# Fitting a minibinder to an acidic surface of a DUF4259 protein

The binder covers a mostly helical surface of a DUF4259 domain-containing protein from Micrococcaceae. Aspartates and glutamates dominate this patch, with leucines, a threonine, a histidine and an alanine among them.

Target sequence: MGAWGRNVFQNDTALDIVDEVLDGTFDLDEFRRNFRRDEDEGYLTASQGAALLTLGALVRIARNEDHADLEALLEHAETDEVDLTAFIDQFSDEDIETLRELIGVVIREPSCSELYQLWEESGELEQWLEYSRECLP

Starting binder, 86 residues: SEAEEEAIMEAIKRLVRPLKDESDRIVADPDADDPERQELLAEIKELHATVQAILDEAEANGGSKKYILFLRRQLRRLERMRGRLQ

A model of the two together, with the target as the first chain:
Amino acid sequence: MGAWGRNVFQNDTALDIVDEVLDGTFDLDEFRRNFRRDEDEGYLTASQGAALLTLGALVRIARNEDHADLEALLEHAETDEVDLTAFIDQFSDEDIETLRELIGVVIREPSCSELYQLWEESGELEQWLEYSRECLP
Amino acid sequence: SEAEEEAIMEAIKRLVRPLKDESDRIVADPDADDPERQELLAEIKELHATVQAILDEAEANGGSKKYILFLRRQLRRLERMRGRLQ
Repeated sequence: MGAWGRNVFQNDTALDIVDEVLDGTFDLDEFRRNFRRDEDEGYLTASQGAALLTLGALVRIARNEDHADLEALLEHAETDEVDLTAFIDQFSDEDIETLRELIGVVIREPSCSELYQLWEESGELEQWLEYSRECLP
Repeated sequence: SEAEEEAIMEAIKRLVRPLKDESDRIVADPDADDPERQELLAEIKELHATVQAILDEAEANGGSKKYILFLRRQLRRLERMRGRLQ
């Protein structure tokens, strides 16, 4: 329930990104324009955190790195394999580094991350942190 | 036919994208007008009904698996948009 060790299907934000990637309509430039971090407040909402973790997981899957969500992704897509080439080709090395840095903010402390705060309040913080570190590309 | 399915999928992508963009804007804006929200909800409801009808026809007439999965995915996307706006 609100389960620790989550796959990409645990929240609506993650499902939106996954479905765009599966449709071939995910656009990283558009994602950045819509992402509100450029307000430079140093605080990430729960939706922003969920989106970043989902992108991290998908980058790792696309690069054939072990990730716990691969089987859940295949089950959601109802297929034996997914082609993430169009997705991963959108990321430069700098984009990957930026994503890694932002995920670092998501999992740093409650003062900079609403998602961290919510998981801490639920009593499941350490399990969530363990999962979230595996989303680091 | 396969060509007709592809054309319909592309058309639906073009219809869904602006609804998703507007939904994200409204959800993120603390001052968003209720009339804008209600107009968007009506557009989402209309597209959902259209996609549902297309899915029903595809299932009845043996549409390809790729096409049926795409249509189901779009319905879930529209339902998520609706849920956030309500």

The binder meets the target with its first and third helices. All structures and binding effects described here are computed, and none has been measured.

Each step makes replacements in the parent sequence, meaning the best design so far. Replaced residues always belong to the binder, and target residues are identified as such.

## Step 1

Problem: Glycine goes in place of loop residue Asp31, and aspartate in place of Glu79 in helix 3. Neither original residue steadily contacts the target. What happens?

Solution: Computed binding goes up, and both replacements enter the parent sequence. The new residues make no steady contact either, so the interface does not explain the gain.

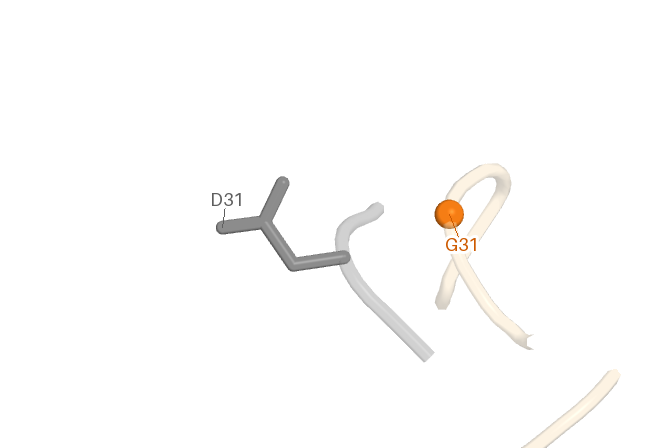
Glycine in place of Asp31, with old in gray and new in orange; target residues, otherwise blue, are too distant to appear. Each close-up shows one of several predicted models, with close polar atoms joined by dashes; the text goes by what most predictions agree on, which may be fewer bonds.

## Step 2

Problem: Asn61, in helix 2, has no lasting contact with the target. What does glutamine in its place do?

Solution: The modelled interaction is essentially unchanged, and the parent sequence stays. The longer amide also finds no partner.

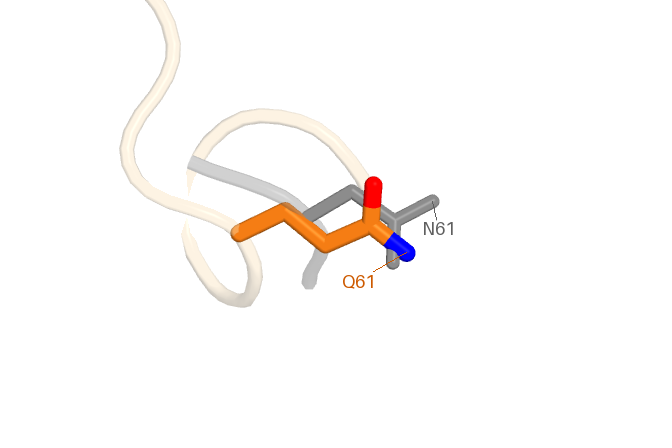
Glutamine in place of Asn61, with no target residue near enough to draw.

## Step 3

Problem: Arg17, in helix 1, forms a salt bridge with target Glu30. How does lysine fare in its place?

Solution: The replacement is predicted to stabilize the complex and is carried forward. Lys17 makes the same bridge. Its smaller charged group may fit better here, though the contacts reveal no clear reason.

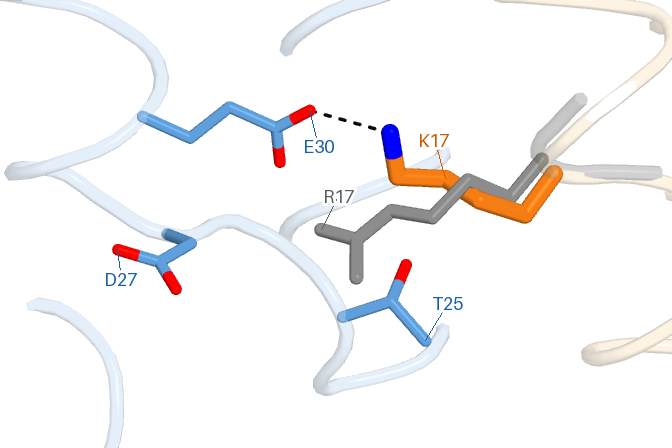
Lysine in place of Arg17, beside target Thr25, Asp27 and Glu30.

## Step 4

Problem: Helix 3 receives tyrosine in place of Phe70, which rests against target Asp23, and lysine in place of Arg84, which bridges to target Asp12 and Asp16. What follows?

Solution: The modelled interaction gets weaker, and neither is kept. Tyr70 preserves the ring's contact. Lys84 still pairs with target Asp16 but only lies against Asp12. Lysine may span two carboxylates less easily, although the two replacements' effects cannot be separated.

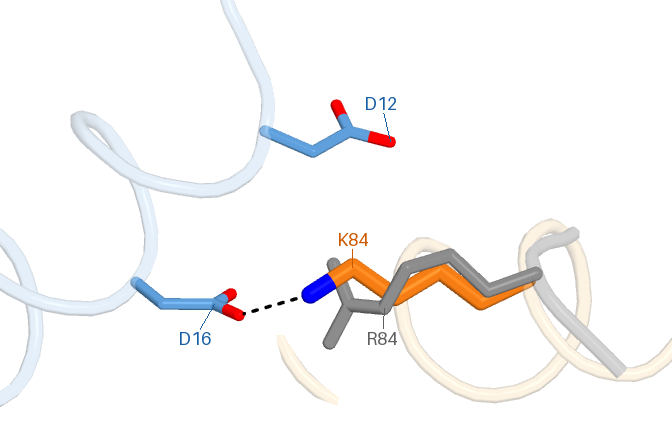
Lysine in place of Arg84, near target Asp12 and Asp16.

## Step 5

Problem: In helix 3, Lys65 grazes target Glu78 and Leu69 sits against it. What comes of tyrosine in place of Lys65 and phenylalanine in place of Leu69?

Solution: Computed binding goes down sharply, and the parent sequence stands. Tyr65 has no steady partner, while Phe69 still meets target Glu78. Farther along, binder Arg80 loses its hydrogen bond to the backbone of target Leu15, suggesting that the added bulk shifts the helix.

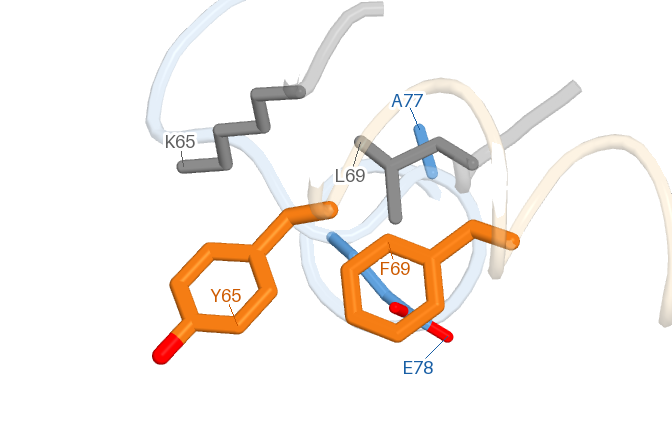
Phenylalanine in place of Leu69 and tyrosine in place of Lys65, with target Ala77 and Glu78.

## Step 6

Problem: Asparagine goes in place of Lys17, the partner of target Glu30, and methionine in place of Arg73. From helix 3, Arg73 lies across target Asp19, Leu22 and Asp23, forming a salt bridge with the last. How does binding respond?

Solution: The pair is predicted to destabilize the complex greatly and is dropped. The binder cannot be placed reliably, so its new contacts are unknown. Losing two positive charges opposite acidic residues is a plausible cause.

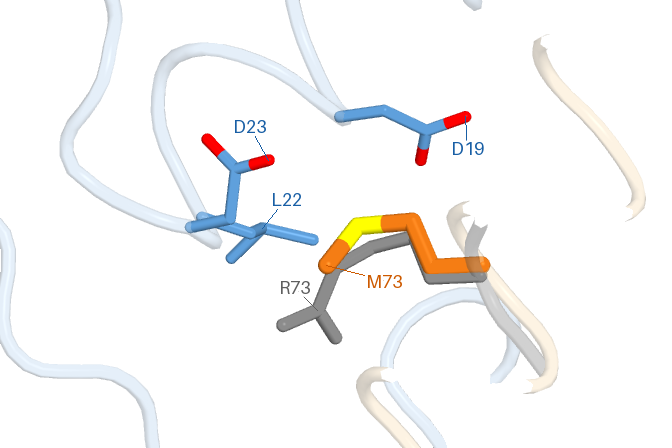
Methionine in place of Arg73, with target Asp19, Leu22 and Asp23.

## Step 7

Problem: What about lysine in place of Arg73 alone, keeping a positive charge by target Asp19, Leu22 and Asp23?

Solution: The modelled interaction gets much weaker, so arginine stays. No dependable bound arrangement emerges. Charge alone appears insufficient, and arginine's reach and flat guanidinium group may matter too.

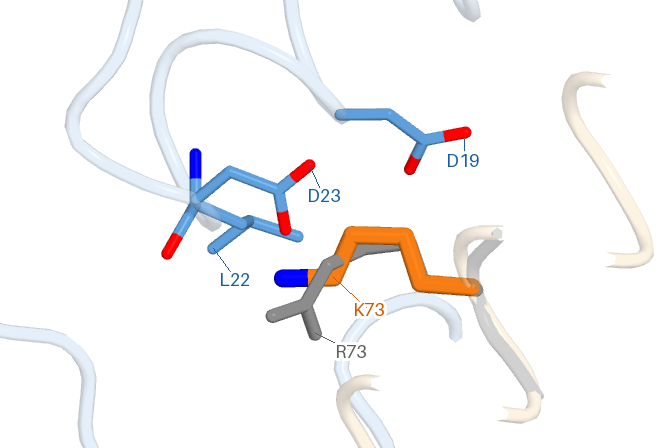
Lysine in place of Arg73, overlaid on the parent's pose beside target Asp19, Leu22 and Asp23.

## Step 8

Problem: Arginine returns in place of Lys17, and histidine goes in place of Arg72 in helix 3. The outgoing residues bridge to target Glu30 and Glu78, respectively. What is the effect?

Solution: Together they are predicted to diminish binding severely, and neither is retained. Arg17 keeps its bridge and hydrogen-bonds to the backbone of target Thr25, but His72 has no steady contact. The broken bridge probably adds to the cost of reversing step 3.

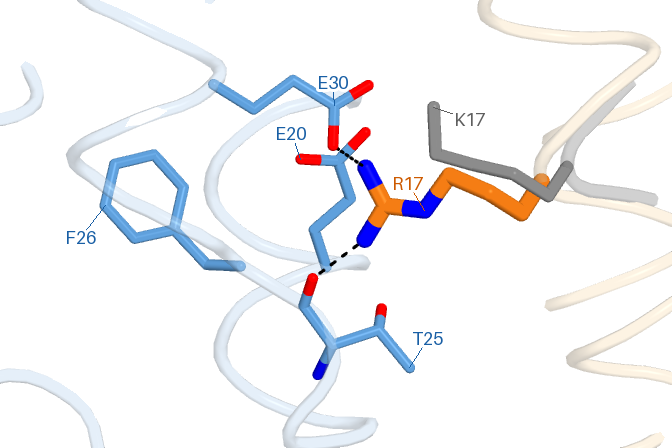
Arginine in place of Lys17, with target Glu20, Thr25, Phe26 and Glu30.

## Step 9

Problem: Arg80, in helix 3, nestles against target Asp12 and Leu15, hydrogen-bonds to that leucine's backbone, and bridges to target Asp16 and Asp19. What does lysine do in its place?

Solution: Computed binding goes down steeply, and Arg80 remains. The variant's position on the target is uncertain. A single amino group probably cannot serve all the partners that guanidinium reaches.

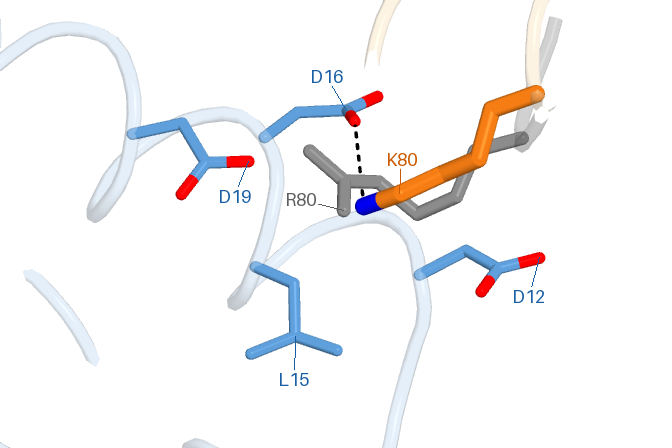
Lysine in place of Arg80, among target Asp12, Leu15, Asp16 and Asp19.

## Step 10

Problem: How does histidine fare in place of Arg80, which engages target Asp12, Leu15, Asp16 and Asp19?

Solution: It is predicted to destabilize the complex severely and is set aside. Again there is no trustworthy placement. Short and mostly neutral, histidine likely lacks both the reach and the charge for this cluster.

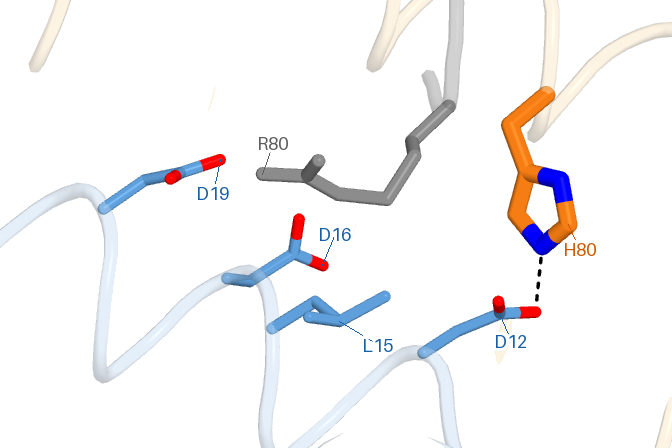
Histidine in place of Arg80, among target Asp12, Leu15, Asp16 and Asp19.

## Step 11

Problem: Tyrosine goes in place of Arg84, which pairs with target Asp12 and Asp16. What results?

Solution: The modelled interaction gets weaker, leaving the parent sequence as it is. Tyr84 lies against both aspartates and hydrogen-bonds to target Asp16. These contacts seem to compensate only partly for the salt bridges.

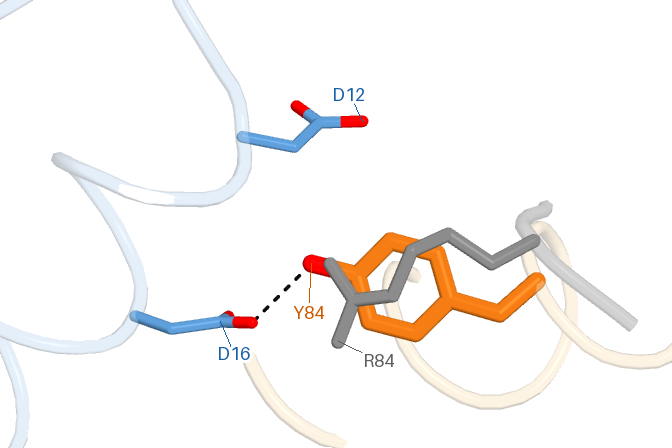
Tyrosine in place of Arg84, beside target Asp12 and Asp16.

## Step 12

Problem: Lys13, in helix 1, touches target Thr25 and hydrogen-bonds to the backbone of target Asp23, the residue that binder Phe70 rests on. What happens with asparagine in place of Lys13 and arginine in place of Phe70?

Solution: Computed binding goes far down, and both are discarded. Asn13 still touches target Thr25 but loses the hydrogen bond, perhaps for lack of length. Arg70 only brushes target Asp23, so its charge brings no new bridge. Either change could be responsible.

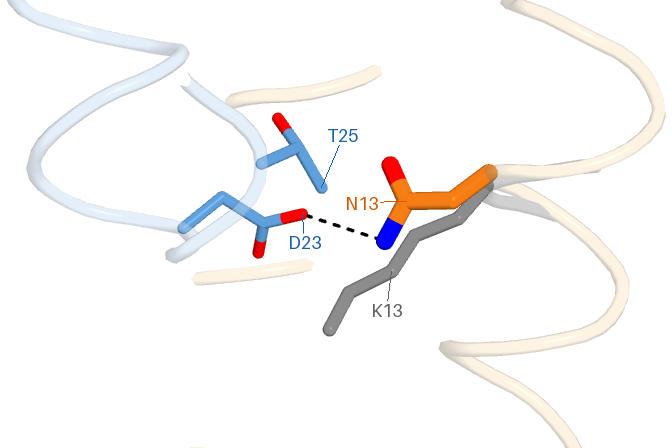
Asparagine in place of Lys13, with target Asp23 and Thr25.

## Step 13

Problem: Arginine goes in place of Lys13, which contacts target Asp23 and Thr25, and leucine in place of Arg73, which covers target Asp19, Leu22 and Asp23. How does the complex respond?

Solution: The modelled interaction gets far weaker, and the parent sequence holds. Arg13 reproduces lysine's contacts, while Leu73 keeps the packing without the salt bridge. Binder Arg76 gains a hydrogen bond to the backbone of target His76, but binder Arg77 loses its bridge to target Glu20. The missing charge pairs may contribute.

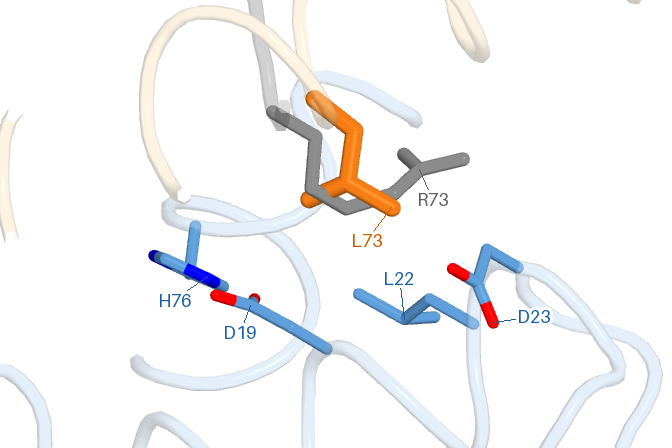
Leucine in place of Arg73, with target Asp19, Leu22, Asp23 and His76.

## Step 14

Problem: Lys20, in helix 1, touches and pairs with target Asp16. Arg77, in helix 3, lies on target Asp19 and bridges to target Glu20 and Asp23. What follows from arginine in place of Lys20 and proline in place of Arg77?

Solution: The combination is predicted to diminish binding greatly and is not adopted. Its bound geometry is unresolved. Proline removes a charge and may distort the helix, though Arg20 could share the blame.

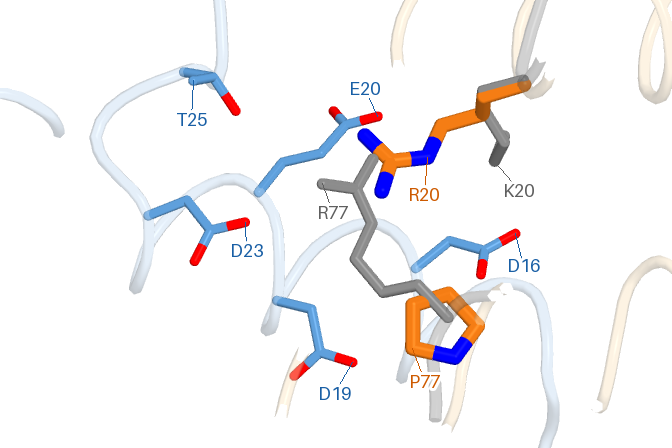
Arginine in place of Lys20 and proline in place of Arg77, overlaid on the parent's pose with target Asp16, Asp19, Glu20, Asp23 and Thr25.

## Step 15

Problem: What does leucine do in place of Arg84, the salt-bridge partner of target Asp12 and Asp16?

Solution: Computed binding goes down sharply, and arginine is retained. Leu84 merely skims target Asp12. Lysine and tyrosine cost less here, plausibly because each keeps a polar link to target Asp16.

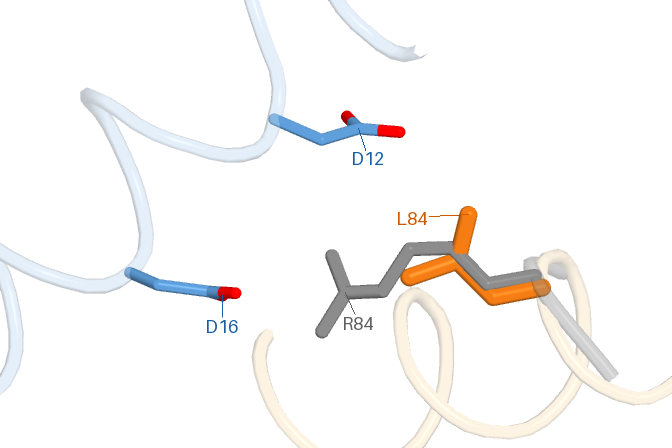
Leucine in place of Arg84, near target Asp12 and Asp16.

## Step 16

Problem: Alanine goes in place of Asp21, a helix 1 residue near the like-charged target Glu30, and methionine in place of Arg72, which bridges to target Glu78. What is the net effect?

Solution: The modelled interaction gets much weaker, and both are dropped. Neither new residue holds a contact. Any relief from repulsion seems outweighed by the lost bridge, echoing step 8, although neither step isolates position 72.

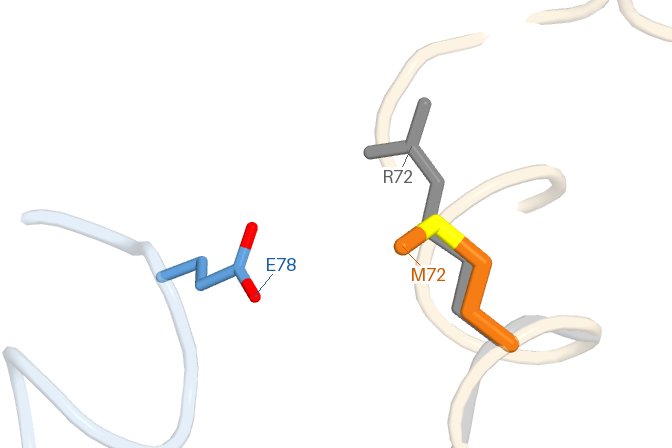
Methionine in place of Arg72, with target Glu78.

## Step 17

Problem: Lys20 lies against target Asp16 and forms a salt bridge with it. What happens with arginine in its place and no other replacement?

Solution: This is predicted to destabilize the complex, so lysine stays. Arg20 pairs with target Glu20 instead, apparently a less useful arrangement. The milder loss suggests that proline adds to the damage in step 14.

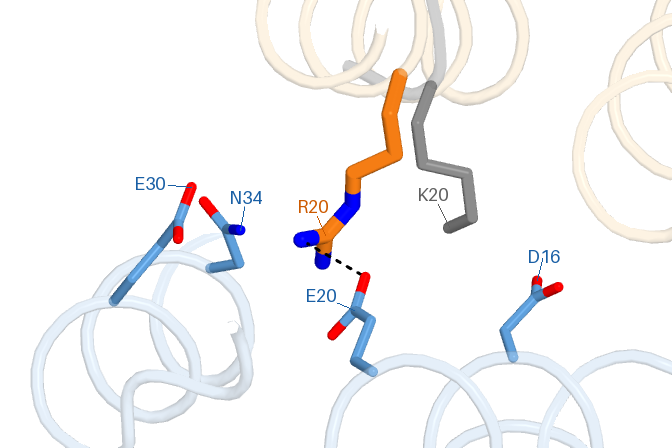
Arginine in place of Lys20, with target Asp16, Glu20, Glu30 and Asn34.

## Step 18

Problem: Leu69 meets target Glu78, and Arg73 spans target Asp19, Leu22 and Asp23. What comes of proline in place of each?

Solution: Computed binding goes down, and the parent sequence is kept. Pro69 grazes target Leu22, while Pro73 retains the packing but no bridge. Binder Arg72 and Arg76 gain contacts, Lys13 and Lys20 lose some, and Asp21 no longer sits near target Glu30. The binder may be settling differently, but the contacts do not explain why two prolines cost less than lysine at position 73.

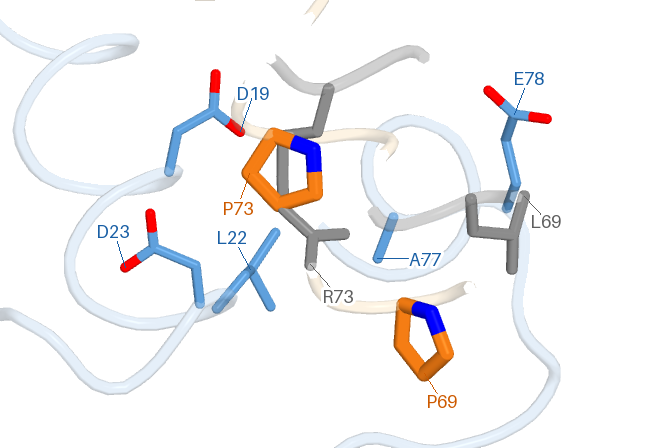
Prolines in place of Arg73 and Leu69, with target Asp19, Leu22, Asp23, Ala77 and Glu78.

## Step 19

Problem: Valine goes in place of Ala32, a loop residue without steady target contact, and isoleucine in place of Leu69, which rests on target Glu78. How does binding respond?

Solution: The pair is predicted to boost binding and joins the parent sequence. Val32 finds no partner, and Ile69 still meets target Glu78. Binder Lys13 now lies against target Asp23, while Phe70 leaves it. A subtle repositioning may help, but neither replacement can be credited alone.

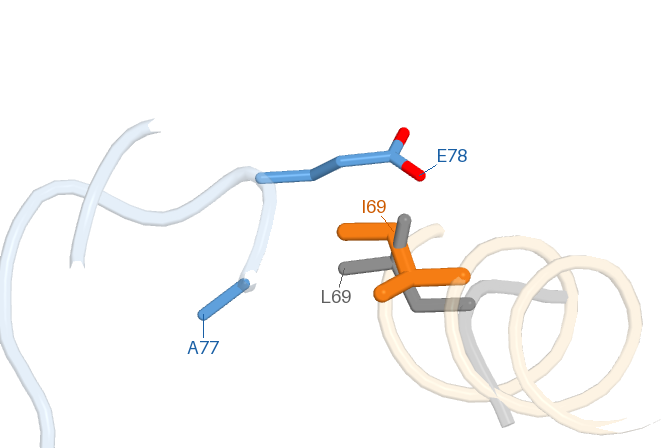
Isoleucine in place of Leu69, beside target Ala77 and Glu78.

## What this target wants from a binder

The best design comes from step 19 and carries Lys17, Gly31, Val32, Ile69 and Asp79. Its modelled interaction is much stronger than the starting binder's.

Final sequence: SEAEEEAIMEAIKRLVKPLKDESDRIVADPGVDDPERQELLAEIKELHATVQAILDEAEANGGSKKYIIFLRRQLRRLDRMRGRLQ

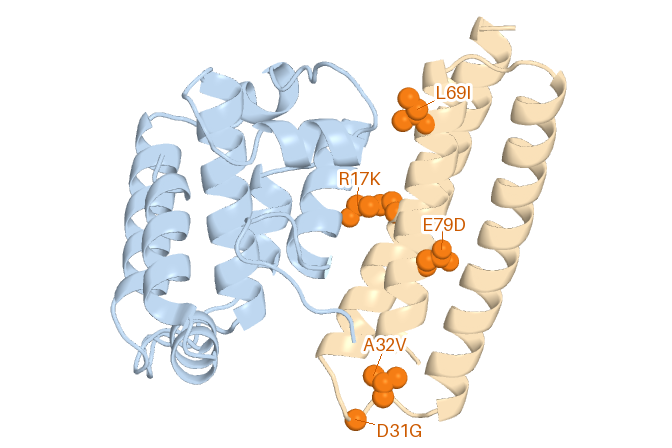
The final complex, with the target pale blue, the binder pale orange and side chains that differ from the start as orange spheres.

The predictions favor a row of arginines along helix 3, facing the target's acids. Arg80 engages target Asp16, Asp19 and the Leu15 backbone, Arg73 covers target Leu22 and pairs with Asp23, and Arg84 bridges to target Asp16. Even lysine falls short at these positions. Arg72 and Arg77, opposite target Glu78 and Asp23, also appear valuable, though that evidence comes from paired replacements.

On helix 1, the predictions prefer lysine to arginine at positions 17 and 20, facing target Glu30 and Asp16. More tentatively, they favor a long hydrogen-bond donor at 13 and a branched aliphatic residue at 69. They argue against trading the bridging residues for neutral ones, adding aromatic bulk at 65 and 69 together, putting proline in helix 3, or treating lysine and arginine as interchangeable.